The binder covers a surface of integration host factor subunit beta, a bacterial DNA-bending protein, that runs along a helix, around a short loop and onto the edge of a beta sheet. The helix presents nonpolar side chains bordered by glutamates, while the sheet edge offers backbone groups for hydrogen bonding. All structures and binding outcomes described here come from computation, and none has been measured in an experiment.

The target sequence is: MTKADIVDRVAEGTGLTKIETEAVIEGFISTVISMLKEGYGIEIRGFGSFRVKKKKPRIARNPKTGQQVYVPEHYVPTFKFSKDFKQIVDKGMKLGKPAEKSVE

The starting design, a minibinder of 88 residues, is: SKSIRDLDLKKFFGLAIAILKVARGSLSESEVAKELKKAAEDEALGRVMAHFLEYLVKKYPNDERLKRLHKEILEAVAEAERRRRAAQ

A model of the two together, with the target as the first chain:
């Protein structure tokens, strides 16, 4: 499923044009990126949280060449699924399968 | 480090859709501006709406209504932030 597929499906459900729907979806994505770039974390109830983690400087080894490489202090975006999100996905995957899993 | 908590996706997408309907001419700019002022009282929603409107203004640079709404949310967020700081 691509972004374009998501846009088509959402547009059908909302009555917006595909162009408008794309703008909303792309706008949301752009907004998350901008907020993280400014150092904000975003928590979305029932969905998950976007955060920026600071990575300490370290000396690492390039696994292909064996050379030591200085990795300076940097920042990485991270995402953590909410408990509700995890539970919904697990329940949905189990409902679509024959009851073959033994519970111990 | 700064954190935006409890972003309400329902409110975000509801406002995002309303803003696009203003750009299309099917909703009142003044009514959406009122909703944006209310959204600014929620720090999370206010900041997110400001960034969303910034994106839209860049995507549709000839739409004066979007530019006005962007200015409105920036002013509302700044004012709400001043009130929060004064209350501390």
């Amino acid at each position: 499923m691509t972004k374009a597929d998501i846009v088509d499906r959402v547009a059908e459900g909302t009555g917006l044009t595909k162009i408008e729907t794309e703008a909303v979806i792309e706008g949301f994505i752009s907004t998350v990126i901008s907020m993280l770039k400014e150092g904000y974390g975003i928590e979305i109830r029932g969905f998950g949280s976007f955060r920026v983690k600071k990575k300490k400087p370290r000396i690492a080894r390039n696994p292909k060449t064996g050379q030591q490489v200085y990795v300076p202090e940097h920042y990485v975006p991270t995402f953590k699924f909410s408990k509700d999100f995890k539970q919904i996905v697990d329940k949905g995957m189990k409902l679509g399968k024959p009851a073959e899993k033994s519970v111990e | 480090s700064k954190s935006i908590r409890d972003l309400d996706l329902k409110k975000f997408f509801g406002l995002a859709i309303a803003i696009l309907k203003v750009a299309r001419g099917s909703l009142s700019e003044s009514e959406v501006a009122k909703e944006l002022k209310k959204a600014a009282e929620d720090e999370a929603l206010g900041r997110v709406m400001a960034h969303f409107l910034e994106y839209l203004v860049k995507k549709y640079p000839n739409d004066e209504r979007l530019k006005r709404l962007h200015k409105e949310i920036l002013e509302a967020v700044a004012e709400a932030e001043r009130r929060r700081r004064a209350a501390q």

In the starting model, the binder's first and third helices lie against the target helix, and a short strand near its N terminus pairs with target G41 and E43. Each trial makes one swap in the best design so far, called the incumbent, and is judged against it.

The first trial makes L20M in the binder's first helix, a change predicted to help binding. Leucine rests against target E20, A23 and V24, whereas methionine keeps E20 and V24 and trades A23 for L16 in the adjoining loop. Nearby, binder R24 stops packing against target E20 and gains a hydrogen bond to the backbone of target G15. The longer, unbranched side chain may fit better where the target's loop meets its helix. L20M is carried forward.

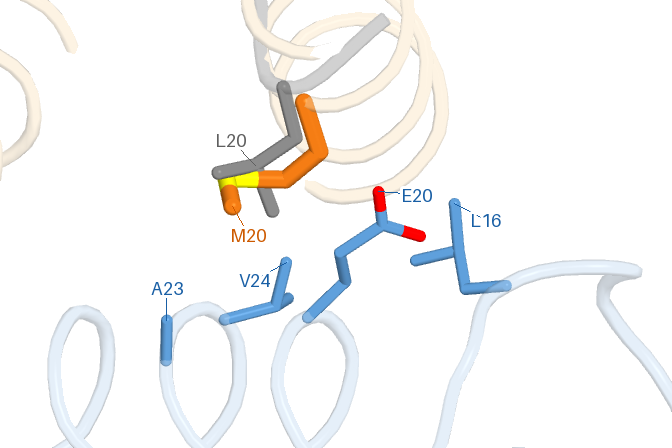
The L20M swap beside target L16, E20, A23 and V24, with the old side chain in gray, the new one in orange and target residues in blue. In every panel, a dashed line is a polar contact in that particular model; the text counts only contacts that most of the models share.

Against the incumbent, F52R in the third helix likely loses on binding, and by a wide margin. Phenylalanine lies over target V24 and G27, and the residue also makes a backbone hydrogen bond to target T31. With arginine, the binder cannot be placed reliably, so there are no new contacts to read. Glycine leaves a flat patch on a helix that suits an aromatic ring, and burying a charge there is probably costly. F52 stays.

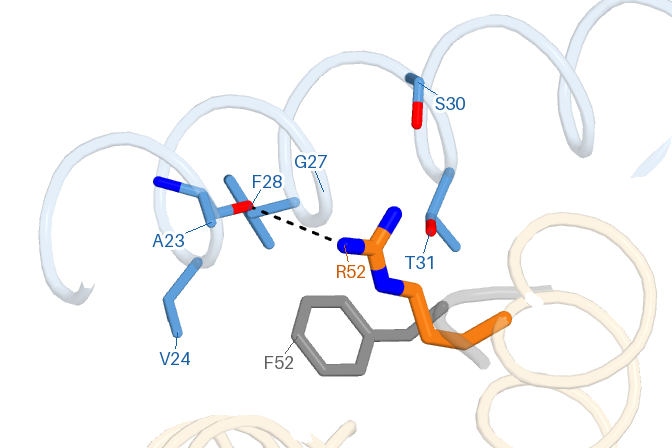
The F52R swap with target A23, V24, G27, F28, S30 and T31.

I4F, in the binder's strand, leaves the predicted hold on the target about as it was. Isoleucine contacts target M35, Y40 and I42 while its backbone pairs with G41 and E43. Phenylalanine instead lies against target G41, E43 and R51, without those backbone bonds. One set of contacts appears to compensate for the other, and the swap is not kept.

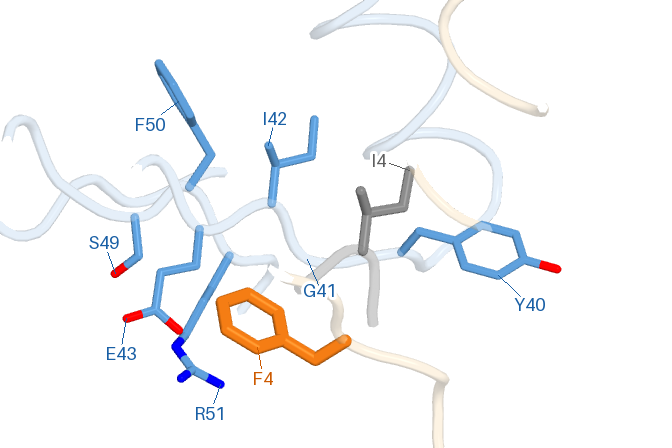
The I4F swap among target residues including Y40, G41, I42, E43 and R51.

The L7W change, in the loop after the strand, is computed to be neutral for binding. Leucine sits against target I42 and I44 and bonds through its backbone to E43, but tryptophan finds no stable partner. Elsewhere, binder R47 gains a salt bridge with target E38, binder D6 leaves the like charge of target E43, and binder F52 loses its bond to target T31. The electrostatic gains may offset the losses, so the tie need not mean that leucine contributes nothing. L7 stays.

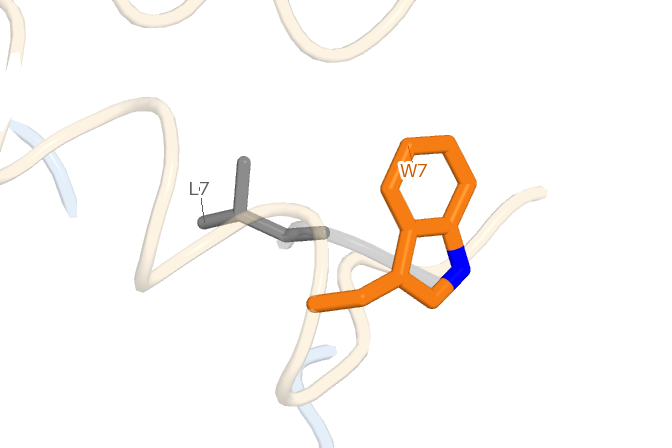
The L7W swap, with the old binder laid onto the new pose and no target residue near enough to draw.

Set against the incumbent, K2N likely ties on binding. In the binder's N-terminal loop, lysine leans on target Y40 and shares a backbone hydrogen bond with G41. The shorter, uncharged asparagine retains only the Y40 contact, and binder L7 slips off target I44. These losses carry no evident cost, perhaps because a chain end adjusts easily. The incumbent stands.

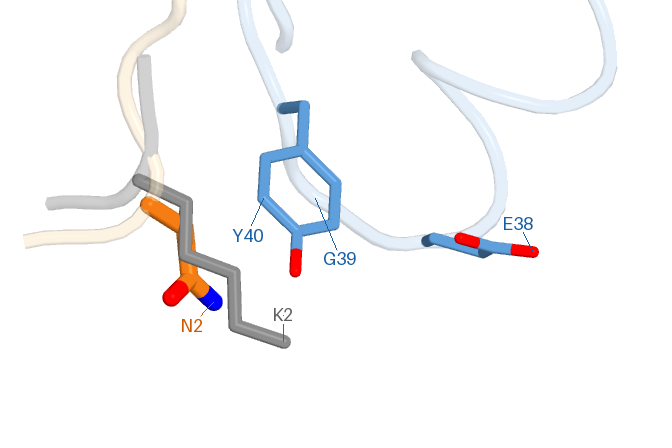
The K2N swap next to target E38, G39 and Y40.

R5K leaves the modelled grip of the binder essentially unchanged. Arginine at this strand position only grazes target E43, and lysine does the same, while binder L7 again loses target I44. A tie is reasonable for a swap that preserves positive charge at a lightly engaged site, and lysine is not adopted.

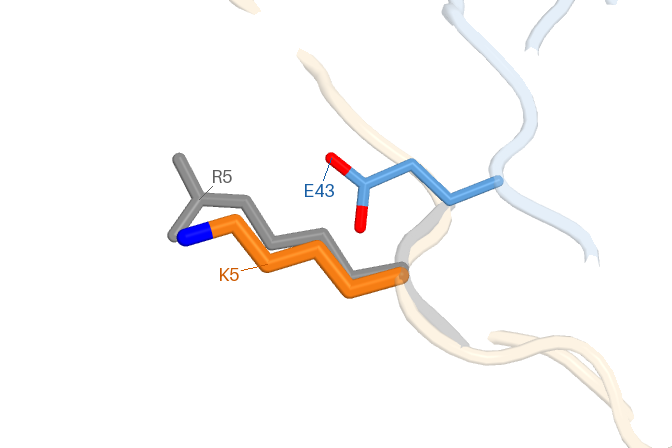
The R5K swap beside target E43.

The K2Q change is predicted to be neutral for binding. Glutamine reaches more of the target than lysine does, touching G39, Y40, G41, R51 and V52 and hydrogen bonding to the V52 backbone, although the backbone bond to G41 disappears. Binder I4 also gains target G41, and binder D6 moves clear of target E43. The broader contact brings no clear benefit, possibly because exposed polar groups interact nearly as well with water. K2 remains.

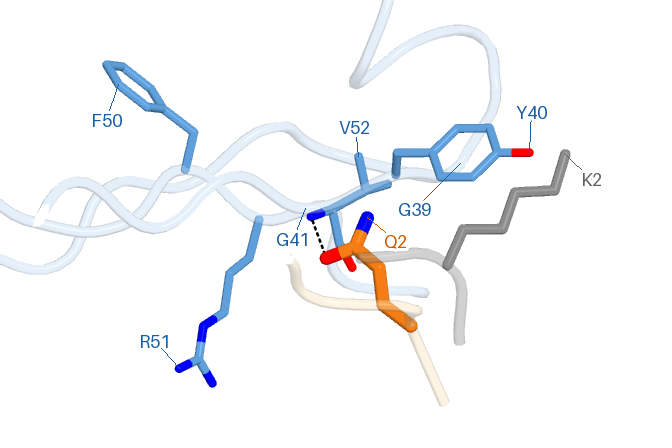
The K2Q swap with target G39, Y40, G41, F50, R51 and V52, the old binder laid onto the new pose.

Compared with the incumbent, K2Y likely ties on binding. Tyrosine merely brushes target G39, Y40 and G41, replacing lysine's closer contact with Y40 and its backbone bond to G41. Binder D6 again leaves the vicinity of target E43. The ring seems to find no snug site on this loop, and the swap is set aside.

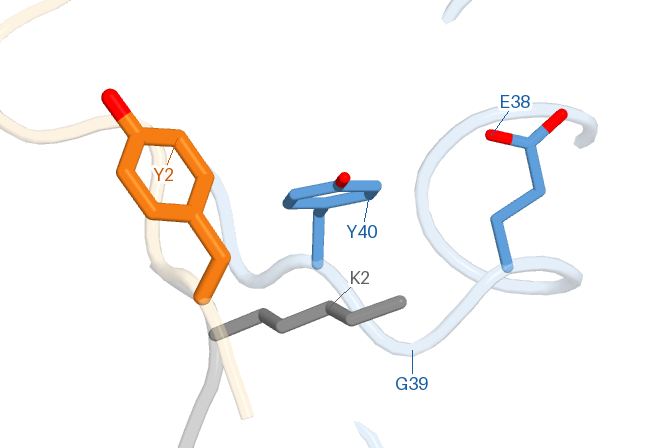
The K2Y swap near target E38, G39 and Y40.

I4K leaves the expected hold on the target much as it was. Isoleucine's contacts with target M35, Y40 and I42 and its backbone pairing give way to lysine lying along target G41, E43 and R51, close to the positive charge of R51. Binder L7 also loses target I44. The contacts do not explain why this costs so little, but together with I4F it suggests that position 4 accepts very different side chains. Isoleucine is retained.

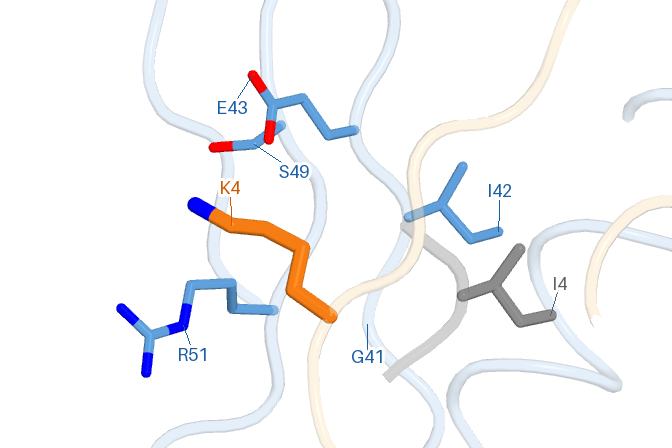
The I4K swap with target G41, I42, E43, S49 and R51, the old binder laid onto the new pose.

The L9M change, early in the first helix, is neutral for modelled binding. Methionine meets target F28 and I44 just as leucine does. Binder D6 moves away from target E43, and binder L7 from target I44. Either nonpolar side chain appears adequate for this patch, and methionine reaches no new partner here as it does at position 20. L9 stays.

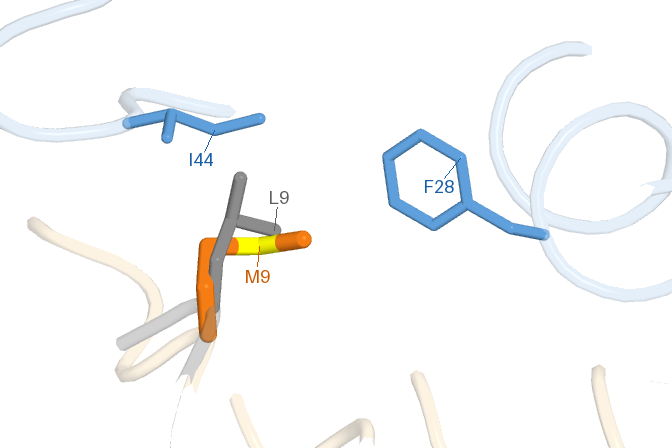
The L9M swap against target F28 and I44.

Against the incumbent, K2L is a likely tie on binding. Leucine touches target G39 and V52 in place of lysine's contacts with Y40 and G41. Binder I4 gains target G41, binder R5 gains target Y40, and binder D6 no longer sits near target E43. With charged, amide, aromatic and aliphatic residues faring alike, side-chain identity at position 2 seems to matter little, and lysine is kept.

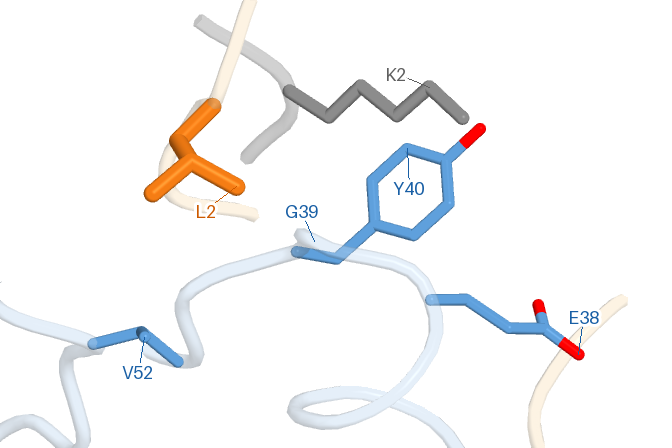
The K2L swap beside target E38, G39, Y40 and V52.

V48A, in the third helix, leaves the predicted hold on the target tighter. Valine presses against target T31, whereas alanine only skims T31 and M35. Binder I4 gains target G41 and binder D6 leaves target E43, while binder L7 and R47 lose their contacts with target I44 and M35, respectively. The contacts alone do not account for the improvement. A smaller residue may let the two helices settle together more comfortably, and alanine also favors helical structure more than beta-branched valine does. V48A joins L20M in the incumbent.

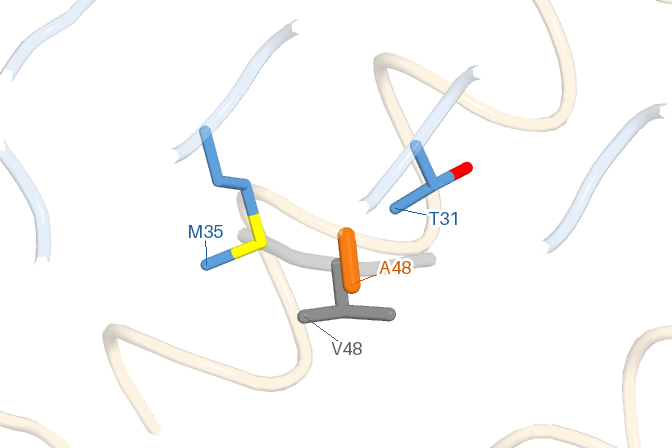
The V48A swap facing target T31 and M35.

The Y55Q change, farther along the third helix, is predicted to hurt binding. Tyrosine spreads over target E26, G27 and S30 and hydrogen bonds to E26, but glutamine keeps only the contact with S30. Binder K2 also loses target G39, and binder I4 loses target I42. Because the ring and the hydrogen bond vanish together, this trial alone cannot tell their contributions apart. Y55 is retained.

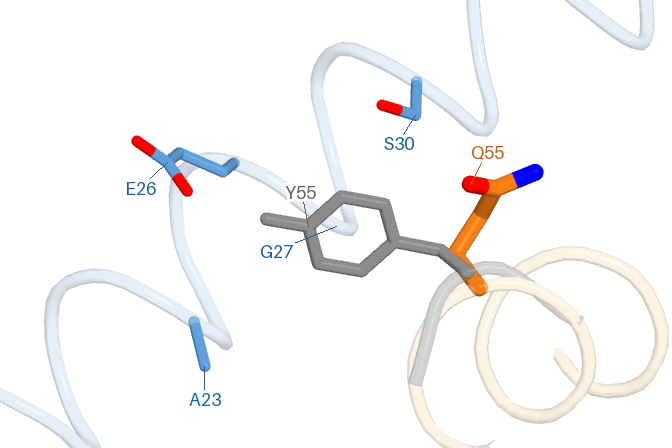
The Y55Q swap with target A23, E26, G27 and S30.

Relative to the incumbent, Y55F likely ties on binding. Phenylalanine lacks the hydroxyl that bonds to target E26, yet it still covers E26, G27 and S30. Read alongside Y55Q, this suggests that the ring's coverage of the target helix matters more than the hydrogen bond. Tyrosine stays, since the swap brings no clear gain.

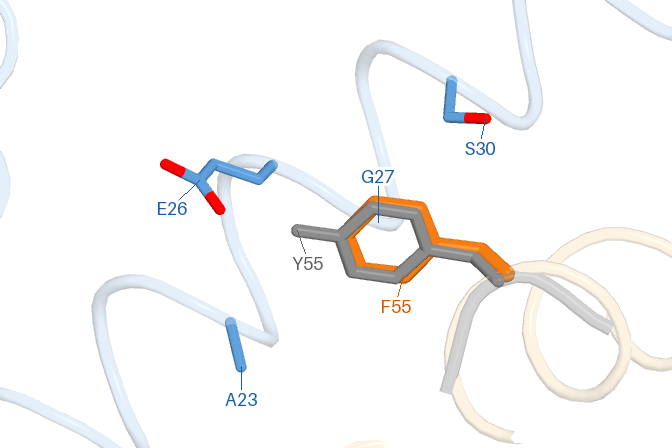
The Y55F swap with target A23, E26, G27 and S30.

D6R leaves the computed hold of the binder about where it was. In the present incumbent, this strand aspartate lies against target R45, and arginine replaces that contact with a close approach of like charges. Such a pairing would ordinarily be unfavorable, but long, flexible side chains in water may keep the penalty small. The swap is not taken up.

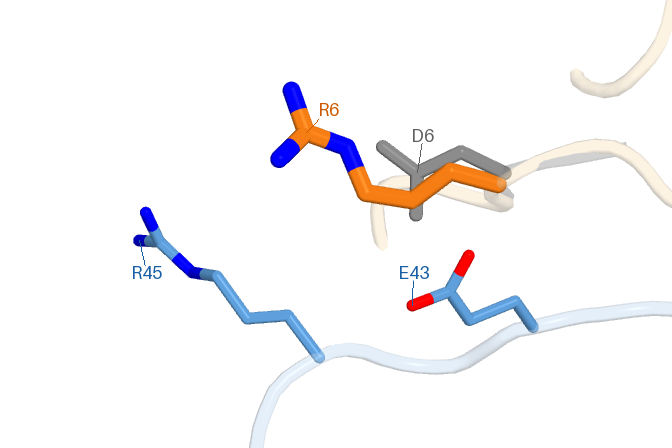
The D6R swap near target E43 and R45.

The R5L change is expected to help binding. In this incumbent, binder residue 5 makes the backbone bonds to target G41 and E43 that residue 4 makes in the starting model. Leucine preserves them and adds contact with target Y40. Binder K2 and S3 gain backbone bonds to target G39 and G41, respectively, while binder I4 loses contact with target I42 and E43. A nonpolar side chain against the tyrosine ring may steady the strand and extend its pairing. The neutral R5K fits this reading, although it comes from an earlier incumbent. R5L is carried forward.

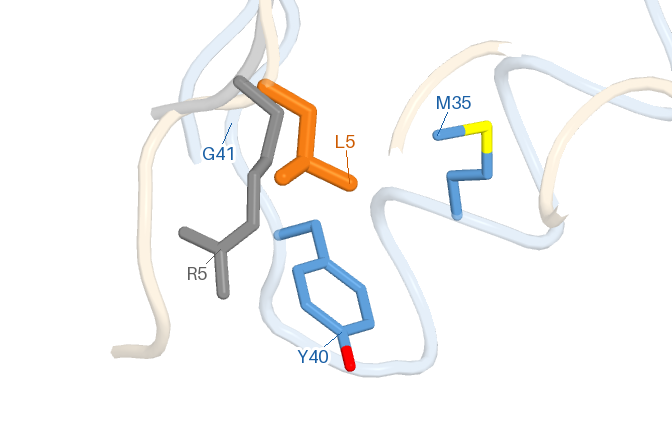
The R5L swap beside target M35, Y40 and G41.

Against this incumbent, F12Y in the first helix likely ties on binding. Both rings rest on target F28. Tyrosine adds a hydrogen bond to target T31, while binder A16 loses contact with target V24. The new bond may do no more than repay that loss and the cost of taking a hydroxyl out of water, and F12 remains.

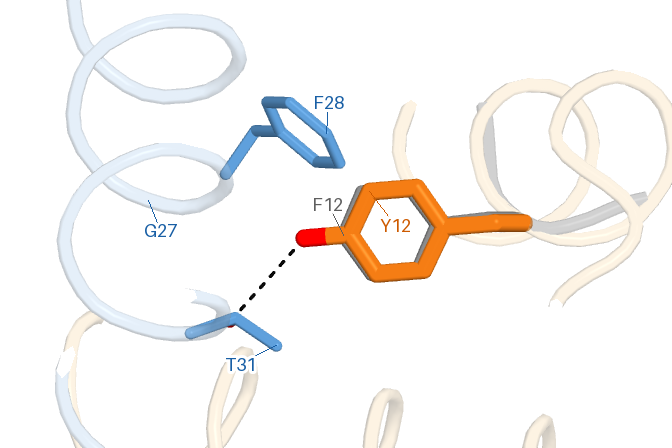
The F12Y swap with target G27, F28 and T31.

The best design overall combines R5L, L20M and V48A. It is predicted to bind far better than the starting design, and its interface is modelled with confidence.

Its sequence is: SKSILDLDLKKFFGLAIAIMKVARGSLSESEVAKELKKAAEDEALGRAMAHFLEYLVKKYPNDERLKRLHKEILEAVAEAERRRRAAQ

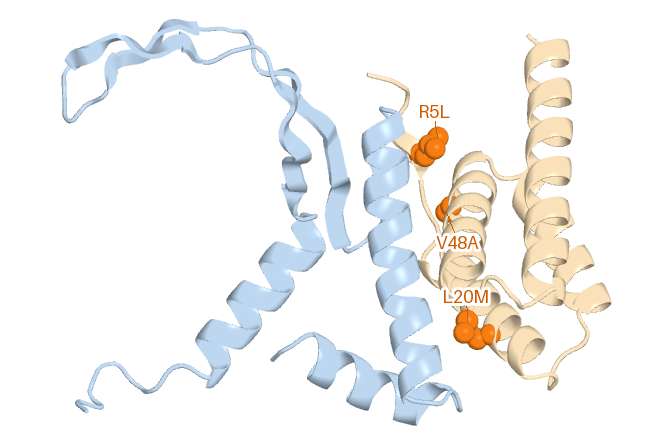
The whole final complex, with the target in pale blue, the binder in pale orange and the side chains changed by R5L, L20M and V48A as orange spheres.

The predictions favor a binder that covers the target helix with nonpolar and aromatic side chains while pairing its backbone with the sheet edge. The clearest preferences lie around target G27, where binder position 52 favors phenylalanine over arginine and position 55 accepts either tyrosine or phenylalanine. Methionine is preferred to leucine at position 20, near target E20 and V24, and the small alanine to valine at position 48, opposite target T31. On the strand, leucine at position 5 is favored beside target Y40, with backbone bonds to target G41 and E43.

Binder positions 9, 12 and 13 cover target F28 with large nonpolar or aromatic side chains. Binder R24, H51 and K59 supply polar partners for target E20, E38 and E26, respectively, though no trial tests them directly. Positions 2, 4, 6 and 7 tolerate the swaps tried, and the extra side-chain hydrogen bonds at positions 2 and 12 bring no clear predicted gain. What the predictions disfavor is giving up either ring over target G27, whether for glutamine at position 55 or, most of all, for the charged arginine at position 52.